A nanobody against a nuclear transport factor 2 family protein

The surface this nanobody covered was mostly beta strand, with exposed hydrophobic side chains among polar and charged ones, bordered by loops and a little helix. It belonged to a nuclear transport factor 2 family protein from Actinomycetota, possibly one domain of a longer chain.

The target sequence: MTPQEIAEKHINAVSAGDPVLMAADYADDAILIRGSDTYFGKTEIYGYFKSVPERLGTAEVEFTNVEIKGNTIVFDWRISNSSANASGQDHLVIANGLIVKQEVFLKESDF

The starting nanobody: EVQLVESGGGLVQPGGSLRLSCAASGSISSFEIMAWYRQAPGKGRELVAGINLGGKIYYADSVKGRFTISRDNAKNTLYLQMNSLRPEDTAVYYCAFYQRSSVTGPVEPYWGQGTLVTVSS

Predicted structure:
């Protein structure tokens, strides 16, 4: 899959709240970094994604920008339909058609 | 700038032990993630063990209970203690040190040259 195809698939999986689909395009040895938390490998990343629907409750994730820079996907997001201020930017590195590294840069709130 | 040199590989019988070292040419105290990978001939590289800045440790299922990752910031060295070695552990082992990426894009990790571990009767 191209980085563009991965970005579209991942955004759709987040919108559907489907942790299996969210984790589908990650390499088995991928690393996800979010604040002080590190998720090593696809199994731990899947565990994090299983927590996402509960943490959101009735709020939804809005993707406000998606940019492809070579083998890196950059997307900006915010929590919509909520009074809470939460936003961030994610950098996803793609290798061999899979996400191998993701770094979450939180801009507002402790989502 | 930071150079990583692995050592401690070699030939060992099944059930034996080896201790791998990854010596850094500079301070390791600011790296977000330090990890050991391995690559057997004709296979993809796999993550074996990792440690983050906060001390969280990860092991691949295939090595859990047999391998122990540790670091010594005073010596700028990452270690992998490998016990109860099996023929399936035969591979070139690499250390990788990950910096925090900037908002302008990811920064590639530093890699060592690799050290060969052969487990054979």
């Amino acid at each position: 899959m191209t980085p563009q195809e991965i970005a579209e698939k991942h955004i759709n999986a987040v919108s559907a709240g489907d942790p299996v689909l969210m984790a589908a395009d990650y390499a088995d040895d991928a690393i996800l970094i979010r604040g002080s938390d590190t998720y090593f490998g696809k199994t731990e990343i899947y565990g994090y994604f299983k927590s996402v629907p509960e943490r959101l409750g009735t709020a939804e994730v809005e993707f406000t920008n998606v940019e492809i820079k070579g083998n890196t996907i950059v997307f900006d997001w915010r929590i919509s339909n909520s009074s809470a201020n939460a936003s961030g930017q994610d950098h996803l590195v793609i290798a061999n058609g899979l996400i191998v590294k993701q770094e979450v840069f939180l801009k507002e709130s402790d989502f | 700038e930071v150079q990583l040199v692995e050592s401690g590989g070699g030939l060992v019988q099944p059930g034996g032990s080896l201790r791998l070292s990854c010596a850094a040419s500079g301070s390791i105290s600011s790296f977000e993630i330090m990890a050991w990978y391995r690559q057997a001939p004709g296979k993809g590289r796999e993550l074996v063990a990792g440690i983050n800045l906060g001390g969280k440790i990860y092991y691949a299922d295939s090595v859990k209970g047999r391998f122990t990752i540790s670091r010594d910031n005073a010596k700028n060295t990452l270690y992998l203690q490998m016990n109860s070695l099996r023929p399936e552990d035969t591979a070139v082992y690499y250390c990788a040190f990950y910096q925090r990426s900037s908002v302008t894009g990811p920064v590639e990790p530093y890699w060592g040259q690799g050290t060969l571990v052969t487990v054979s009767s």

All structures and binding outcomes here were predictions, with no measured affinities behind them. Residues are numbered sequentially along each chain, not by an antibody scheme, and belong to the nanobody unless labelled as the target's. Each mutant was made from, and compared with, the best design so far, the baseline.

1. We began with p.Asn52Arg in CDR2 and p.Gly105Val in CDR3. Asn52 hydrogen-bonded to and packed against target Thr38, while Gly105 had no steady partner. The pair was predicted to be very harmful. No reliable pose emerged; perhaps arginine was too long for asparagine's short-range bond.

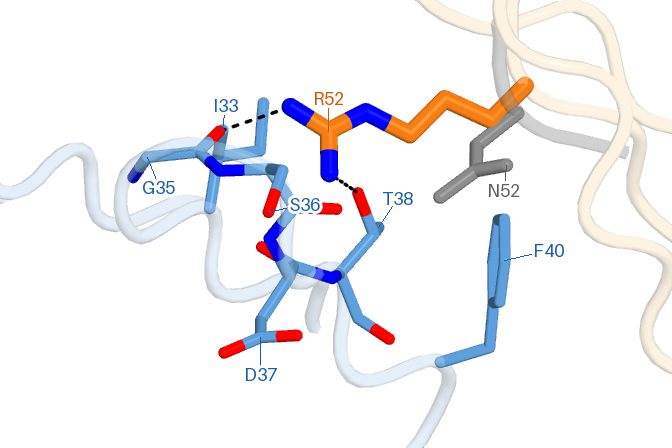
Here p.Asn52Arg is shown near target Ser36 and Thr38, with the old side chain gray, the new one orange and target residues blue. These views use one predicted model apiece and draw its polar contacts as dashes; only those that persist from model to model count as bonds in the text.

2. Next came p.Gly50Val, at a CDR2 glycine that grazed target Phe40. It was expected to reduce affinity sharply. The complex could not be placed with confidence, suggesting little room for a side chain there.

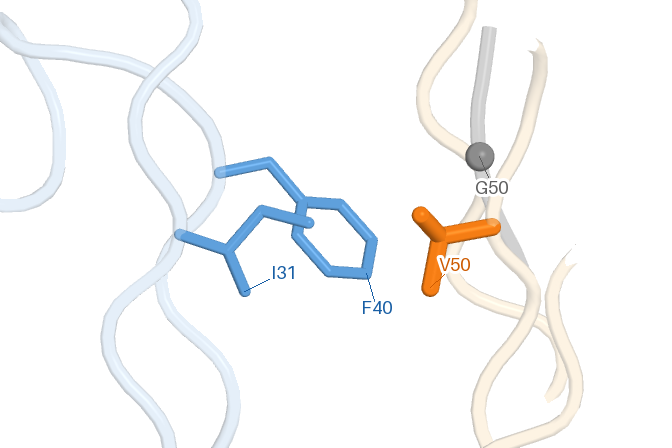
The p.Gly50Val replacement beside target Ile31 and Phe40.

3. Tyr58, also in CDR2, rested against target Phe40. The replacement p.Tyr58Leu was predicted to be strongly deleterious. The pose became uncertain, possibly because branched leucine could not reproduce a flat ring's packing.

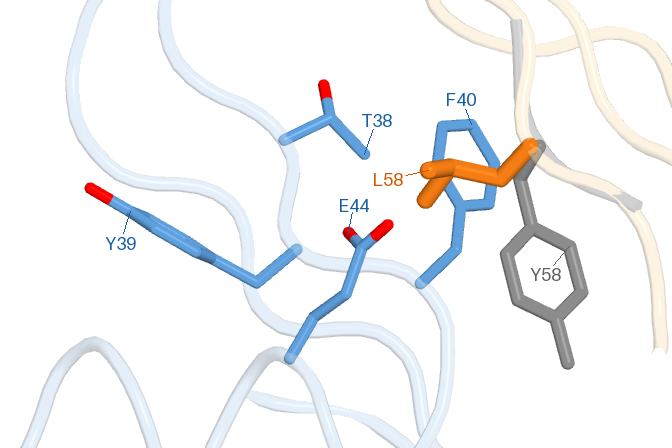
The p.Tyr58Leu mutant, laid onto the earlier pose, near target Phe40 and Glu44.

4. This mutant combined p.Ile51Lys, at a CDR2 residue skimming target Phe40, with p.Gly105Pro, at the unengaged glycine. The prediction was neutral. Lys51 still skimmed target Phe40 and Pro105 brushed target Thr72, so neither side chain seemed central. The baseline stayed.

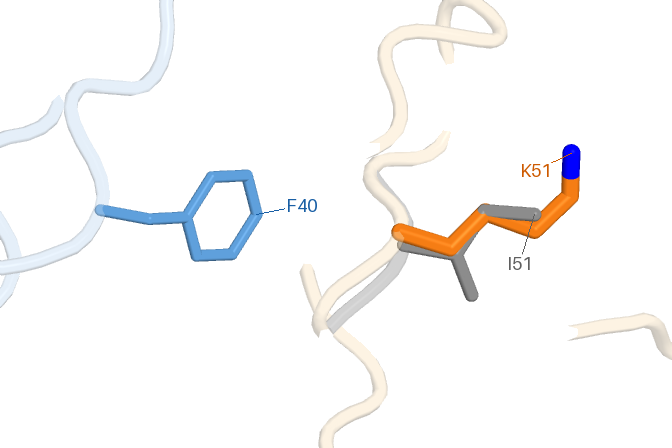
The p.Ile51Lys replacement with target Phe40.

5. In CDR3, Ser101 hydrogen-bonded to target Glu103 through both backbone and side chain, and Ser102 lightly touched target Phe105. Together, p.Ser101Pro and p.Ser102Gln were expected to reduce affinity. No dependable pose remained. Proline lacks a backbone NH and restricts loop shape, either of which might have mattered.

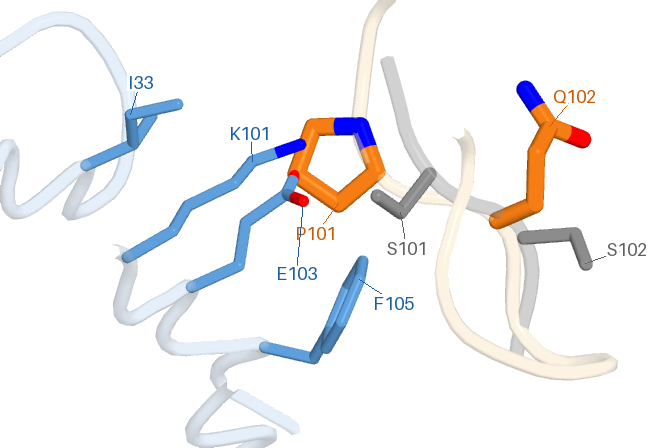
The p.Ser101Pro and p.Ser102Gln mutant, laid onto the earlier pose, near target Glu103 and Phe105.

6. Then came p.Asn52Leu with p.Lys56Ala. Beside Asn52's bond to target Thr38, CDR2's Lys56 bonded to that threonine's backbone, lay against target Phe40 and formed a salt bridge with target Glu44. This mutant was predicted to be severely harmful. Its placement was unresolved, plausibly because neither new side chain could make those polar bonds.

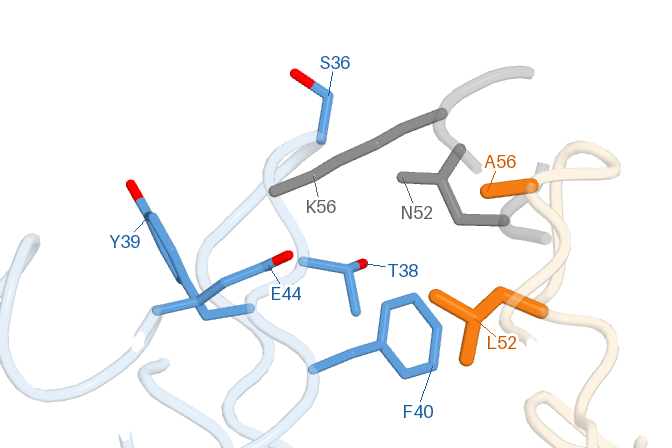
The p.Asn52Leu and p.Lys56Ala replacements near target Thr38, Phe40 and Glu44.

7. With p.Gly50Asp and p.Pro106Tyr, the glycine by target Phe40 changed along with a CDR3 proline lying against target Val93. The combination was predicted to be deleterious. There was no trustworthy pose; charge crowded beside a hydrophobic ring, or an altered loop, could have been responsible.

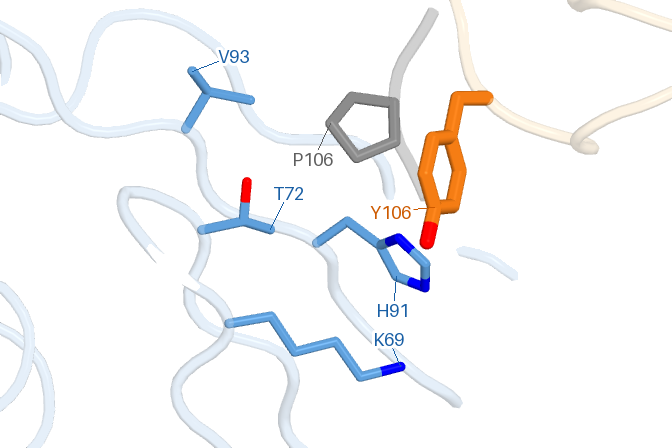
The p.Pro106Tyr replacement, laid onto the earlier pose, near target His91 and Val93.

8. The replacements p.Tyr58Phe and p.Ser102Leu revisited the ring on target Phe40 and the serine grazing target Phe105. They were predicted to be harmless, with no advance on the baseline. Both contacts persisted, and Pro106 picked up target His91. Apparently position 58 needed its ring more than its hydroxyl.

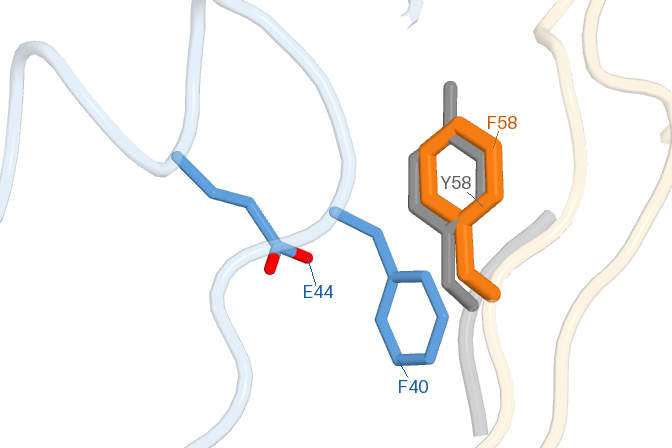
The p.Tyr58Phe replacement beside target Phe40 and Glu44.

9. In CDR1, Ile33 nestled among the target's Ile31, Ile33, Thr38 and Phe40. Shortening it by one carbon, p.Ile33Val, was expected to enhance affinity, and became the baseline. Valine kept all but the threonine contact, while Gln99 gained a backbone hydrogen bond to target Lys101 and Pro106 met target His91. The smaller residue may have let CDR3 settle closer.

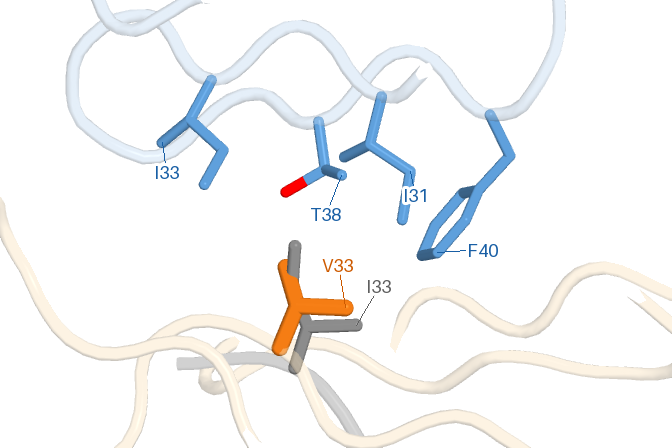
The p.Ile33Val replacement among target Ile31, Ile33, Thr38 and Phe40.

10. On its own, p.Lys56Gly removed the side chain spanning target Thr38, Phe40 and Glu44. A steep reduction in affinity was expected. No convincing pose survived, consistent with lysine anchoring CDR2 through both its charged tip and its hydrocarbon stem.

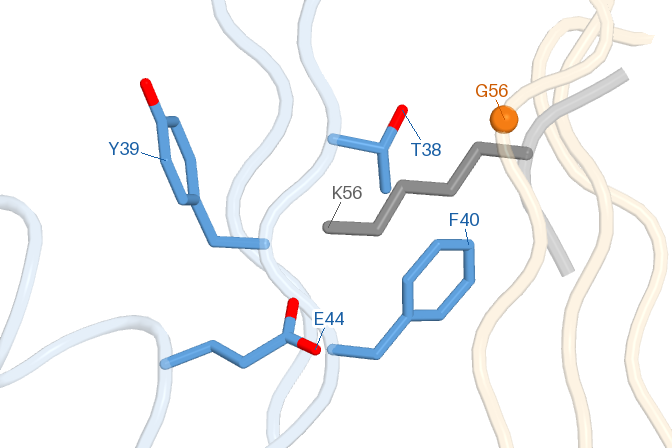
The p.Lys56Gly replacement near target Thr38, Phe40 and Glu44.

11. Next were p.Tyr58Arg, at the ring on target Phe40, and p.Val107Leu, at a CDR3 residue whose backbone bonded to target Lys101. The pair was predicted to be harmful. Arg58 retained target Phe40 and formed a salt bridge with target Glu44, while Leu107 added target Ile33 and Glu103. However, the pose shifted: Val33, Leu47 and Lys56 lost their packing on target Ile33, Asp29 and Phe40, respectively. Those losses may have outweighed the gains.

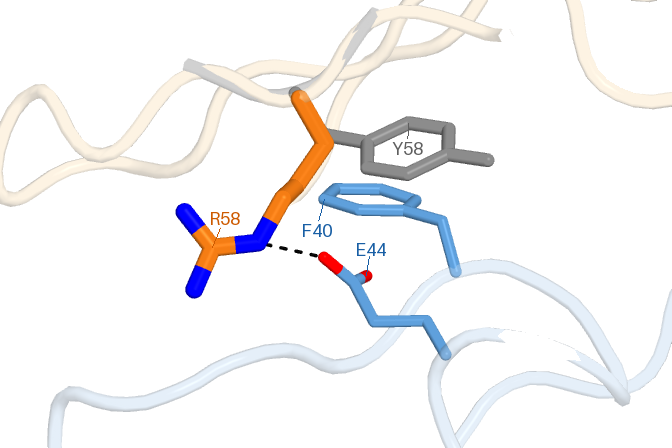
The p.Tyr58Arg replacement near target Phe40 and Glu44, with the old binder laid onto the new pose.

12. Now p.Gly105Val appeared alone, where glycine brushed target His91. It was predicted to be neutral and was not kept. Valine found no steady partner, and Gln99 lost its bond to target Lys101. This tolerance pointed toward Arg52 as the likelier problem in the first mutant.

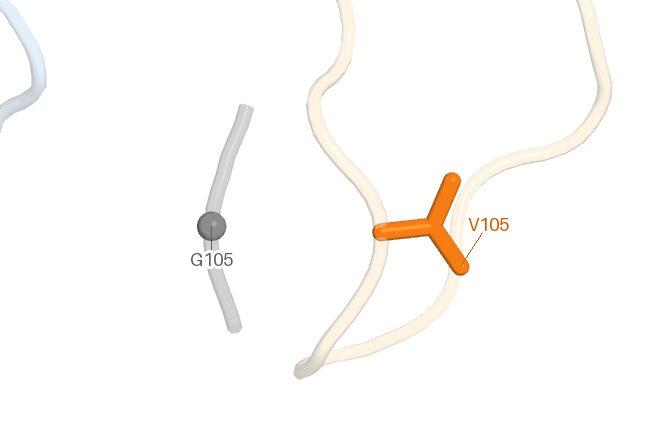
The p.Gly105Val replacement, with the old binder laid onto the new pose and no target residue near enough to draw.

13. The same p.Gly105Val was paired with p.Ser101Met. Ser101 now hydrogen-bonded to target His91 and Glu103 and packed against target His91 and Phe105. The prediction was beneficial, and both entered the baseline. Met101 had no steady contact, and Val105 only grazed target Glu103 and Phe105. Pro106 gained target Phe105 and Val107 a backbone bond to target Glu103, although Gln99's bond and Pro106's contact with target Thr72 disappeared. Since valine alone had been neutral, methionine or the combination probably rearranged the loop.

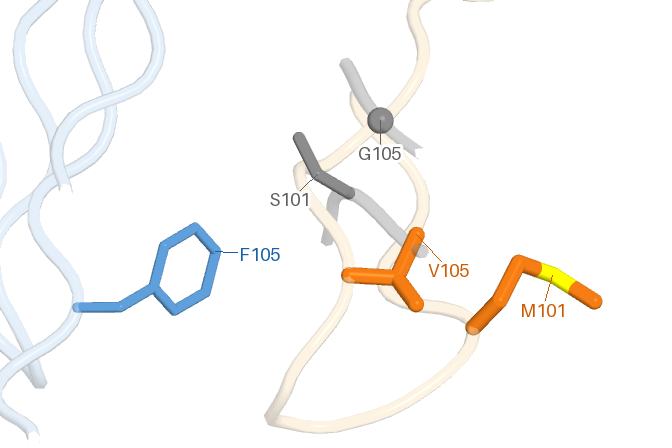
The p.Ser101Met and p.Gly105Val replacements near target Phe105, with the old binder laid onto the new pose.

14. In CDR3, Arg100 formed a salt bridge with target Glu103, which Val105 grazed along with target Phe105. Introducing p.Arg100Trp and p.Val105Tyr was expected to reduce affinity greatly. Trp100 packed against target Ile33 and Phe105, and Tyr105 had no stable partner. The salt bridge vanished, as did Pro106's contact with target Phe105 and Val107's bond to target Glu103; aromatic packing apparently could not compensate.

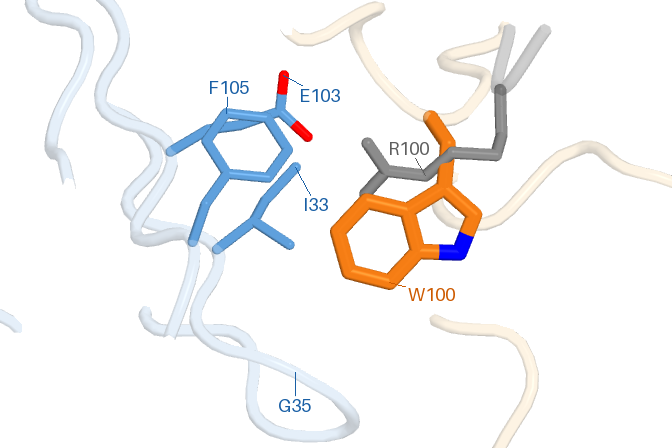
The p.Arg100Trp replacement near target Ile33, Glu103 and Phe105.

15. This mutant carried p.Gly50Leu, beside target Phe40, and p.Pro106Gln, where proline lay against target His91 and Phe105. It was predicted to be highly deleterious. No pose was credible. Crowding at position 50 again seemed plausible, though losing proline's rigidity could have contributed.

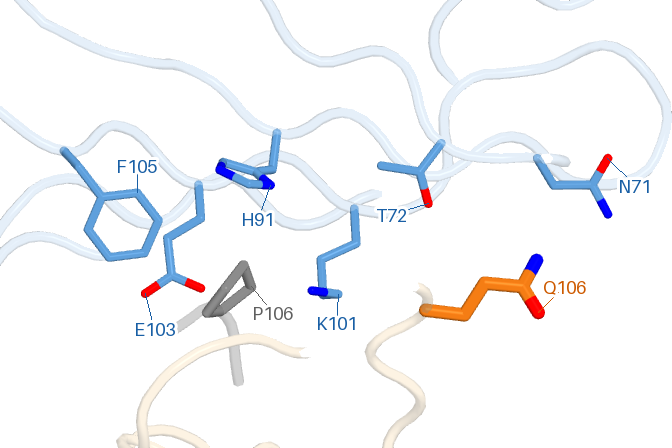
The p.Pro106Gln replacement, laid onto the earlier pose, near target His91 and Phe105.

16. Within CDR3 came p.Val103Pro, at a valine just touching target Phe105, and p.Pro109Val, at a proline without steady contacts. These were predicted to be helpful, and both joined the baseline. Pro103 kept the light touch, while Val109 packed against target Lys101. That packing, or a better-shaped loop, might explain the gain.

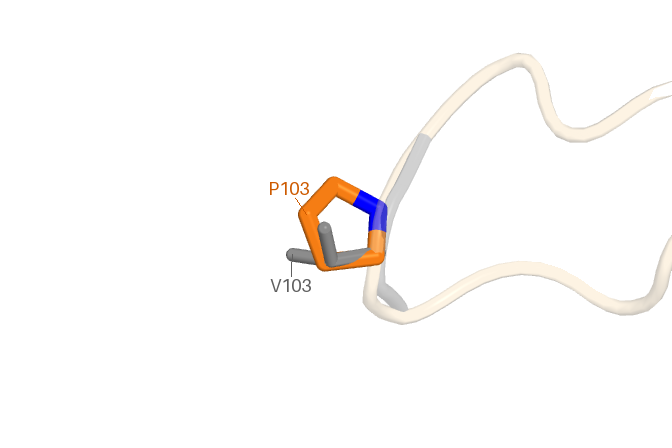
The p.Val103Pro replacement, with no target residue near enough to draw.

17. The replacements p.Ile51Gly and p.Arg100Leu changed the residue skimming target Phe40 and the arginine paired with target Glu103. Affinity was expected to fall substantially. Gly51 kept its slight contact, Leu100 merely brushed the glutamate, and Pro106 left target His91 and Phe105. The missing salt bridge was again a suspect, although glycine might also have loosened CDR2.

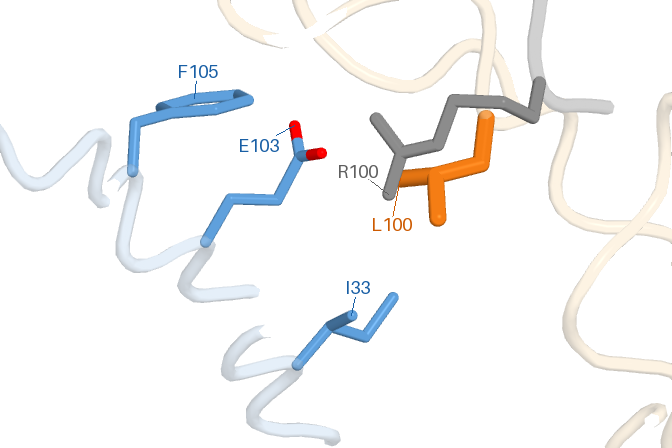
The p.Arg100Leu replacement near target Ile33, Glu103 and Phe105.

18. Tyr98 in CDR3 lay against target Ile31 and Lys101. For p.Tyr98Asn, the prediction was very harmful. The pose was left in doubt, presumably because small, polar asparagine could not cover that hydrocarbon surface.

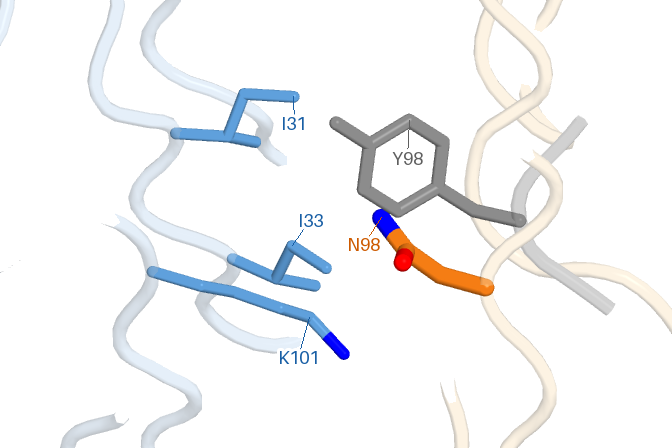
The p.Tyr98Asn replacement near target Ile31, Ile33 and Lys101.

The best design was mutant 16, carrying p.Ile33Val, p.Ser101Met, p.Val103Pro, p.Gly105Val and p.Pro109Val. Its interface was confidently modelled, and it was expected to enhance affinity greatly over the start.

Its sequence: EVQLVESGGGLVQPGGSLRLSCAASGSISSFEVMAWYRQAPGKGRELVAGINLGGKIYYADSVKGRFTISRDNAKNTLYLQMNSLRPEDTAVYYCAFYQRMSPTVPVEVYWGQGTLVTVSS

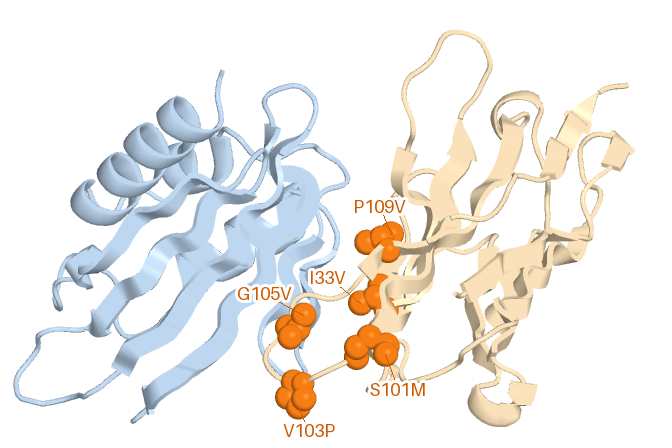
The final complex, with the target pale blue, the binder pale orange and side chains differing from the start as orange spheres.

So what did this target want? Around its Ile31, Ile33 and Phe40, the predictions favored compact Val33, aromatic rings at 58 and 98, and room left by Gly50, with framework Leu47 adding packing. Along its Thr38 and Glu44, they favored Lys56 and probably the short, polar Asn52.

In CDR3, they favored Arg100 opposite target Glu103, Pro106 against target His91 and Phe105, backbone bonds from Val107 to target Lys101 and Glu103, and Val109 against target Lys101, though these positions changed only in pairs. They argued against filling position 50, losing either aromatic ring, stripping away either positive charge, or adding contacts at the expense of existing packing.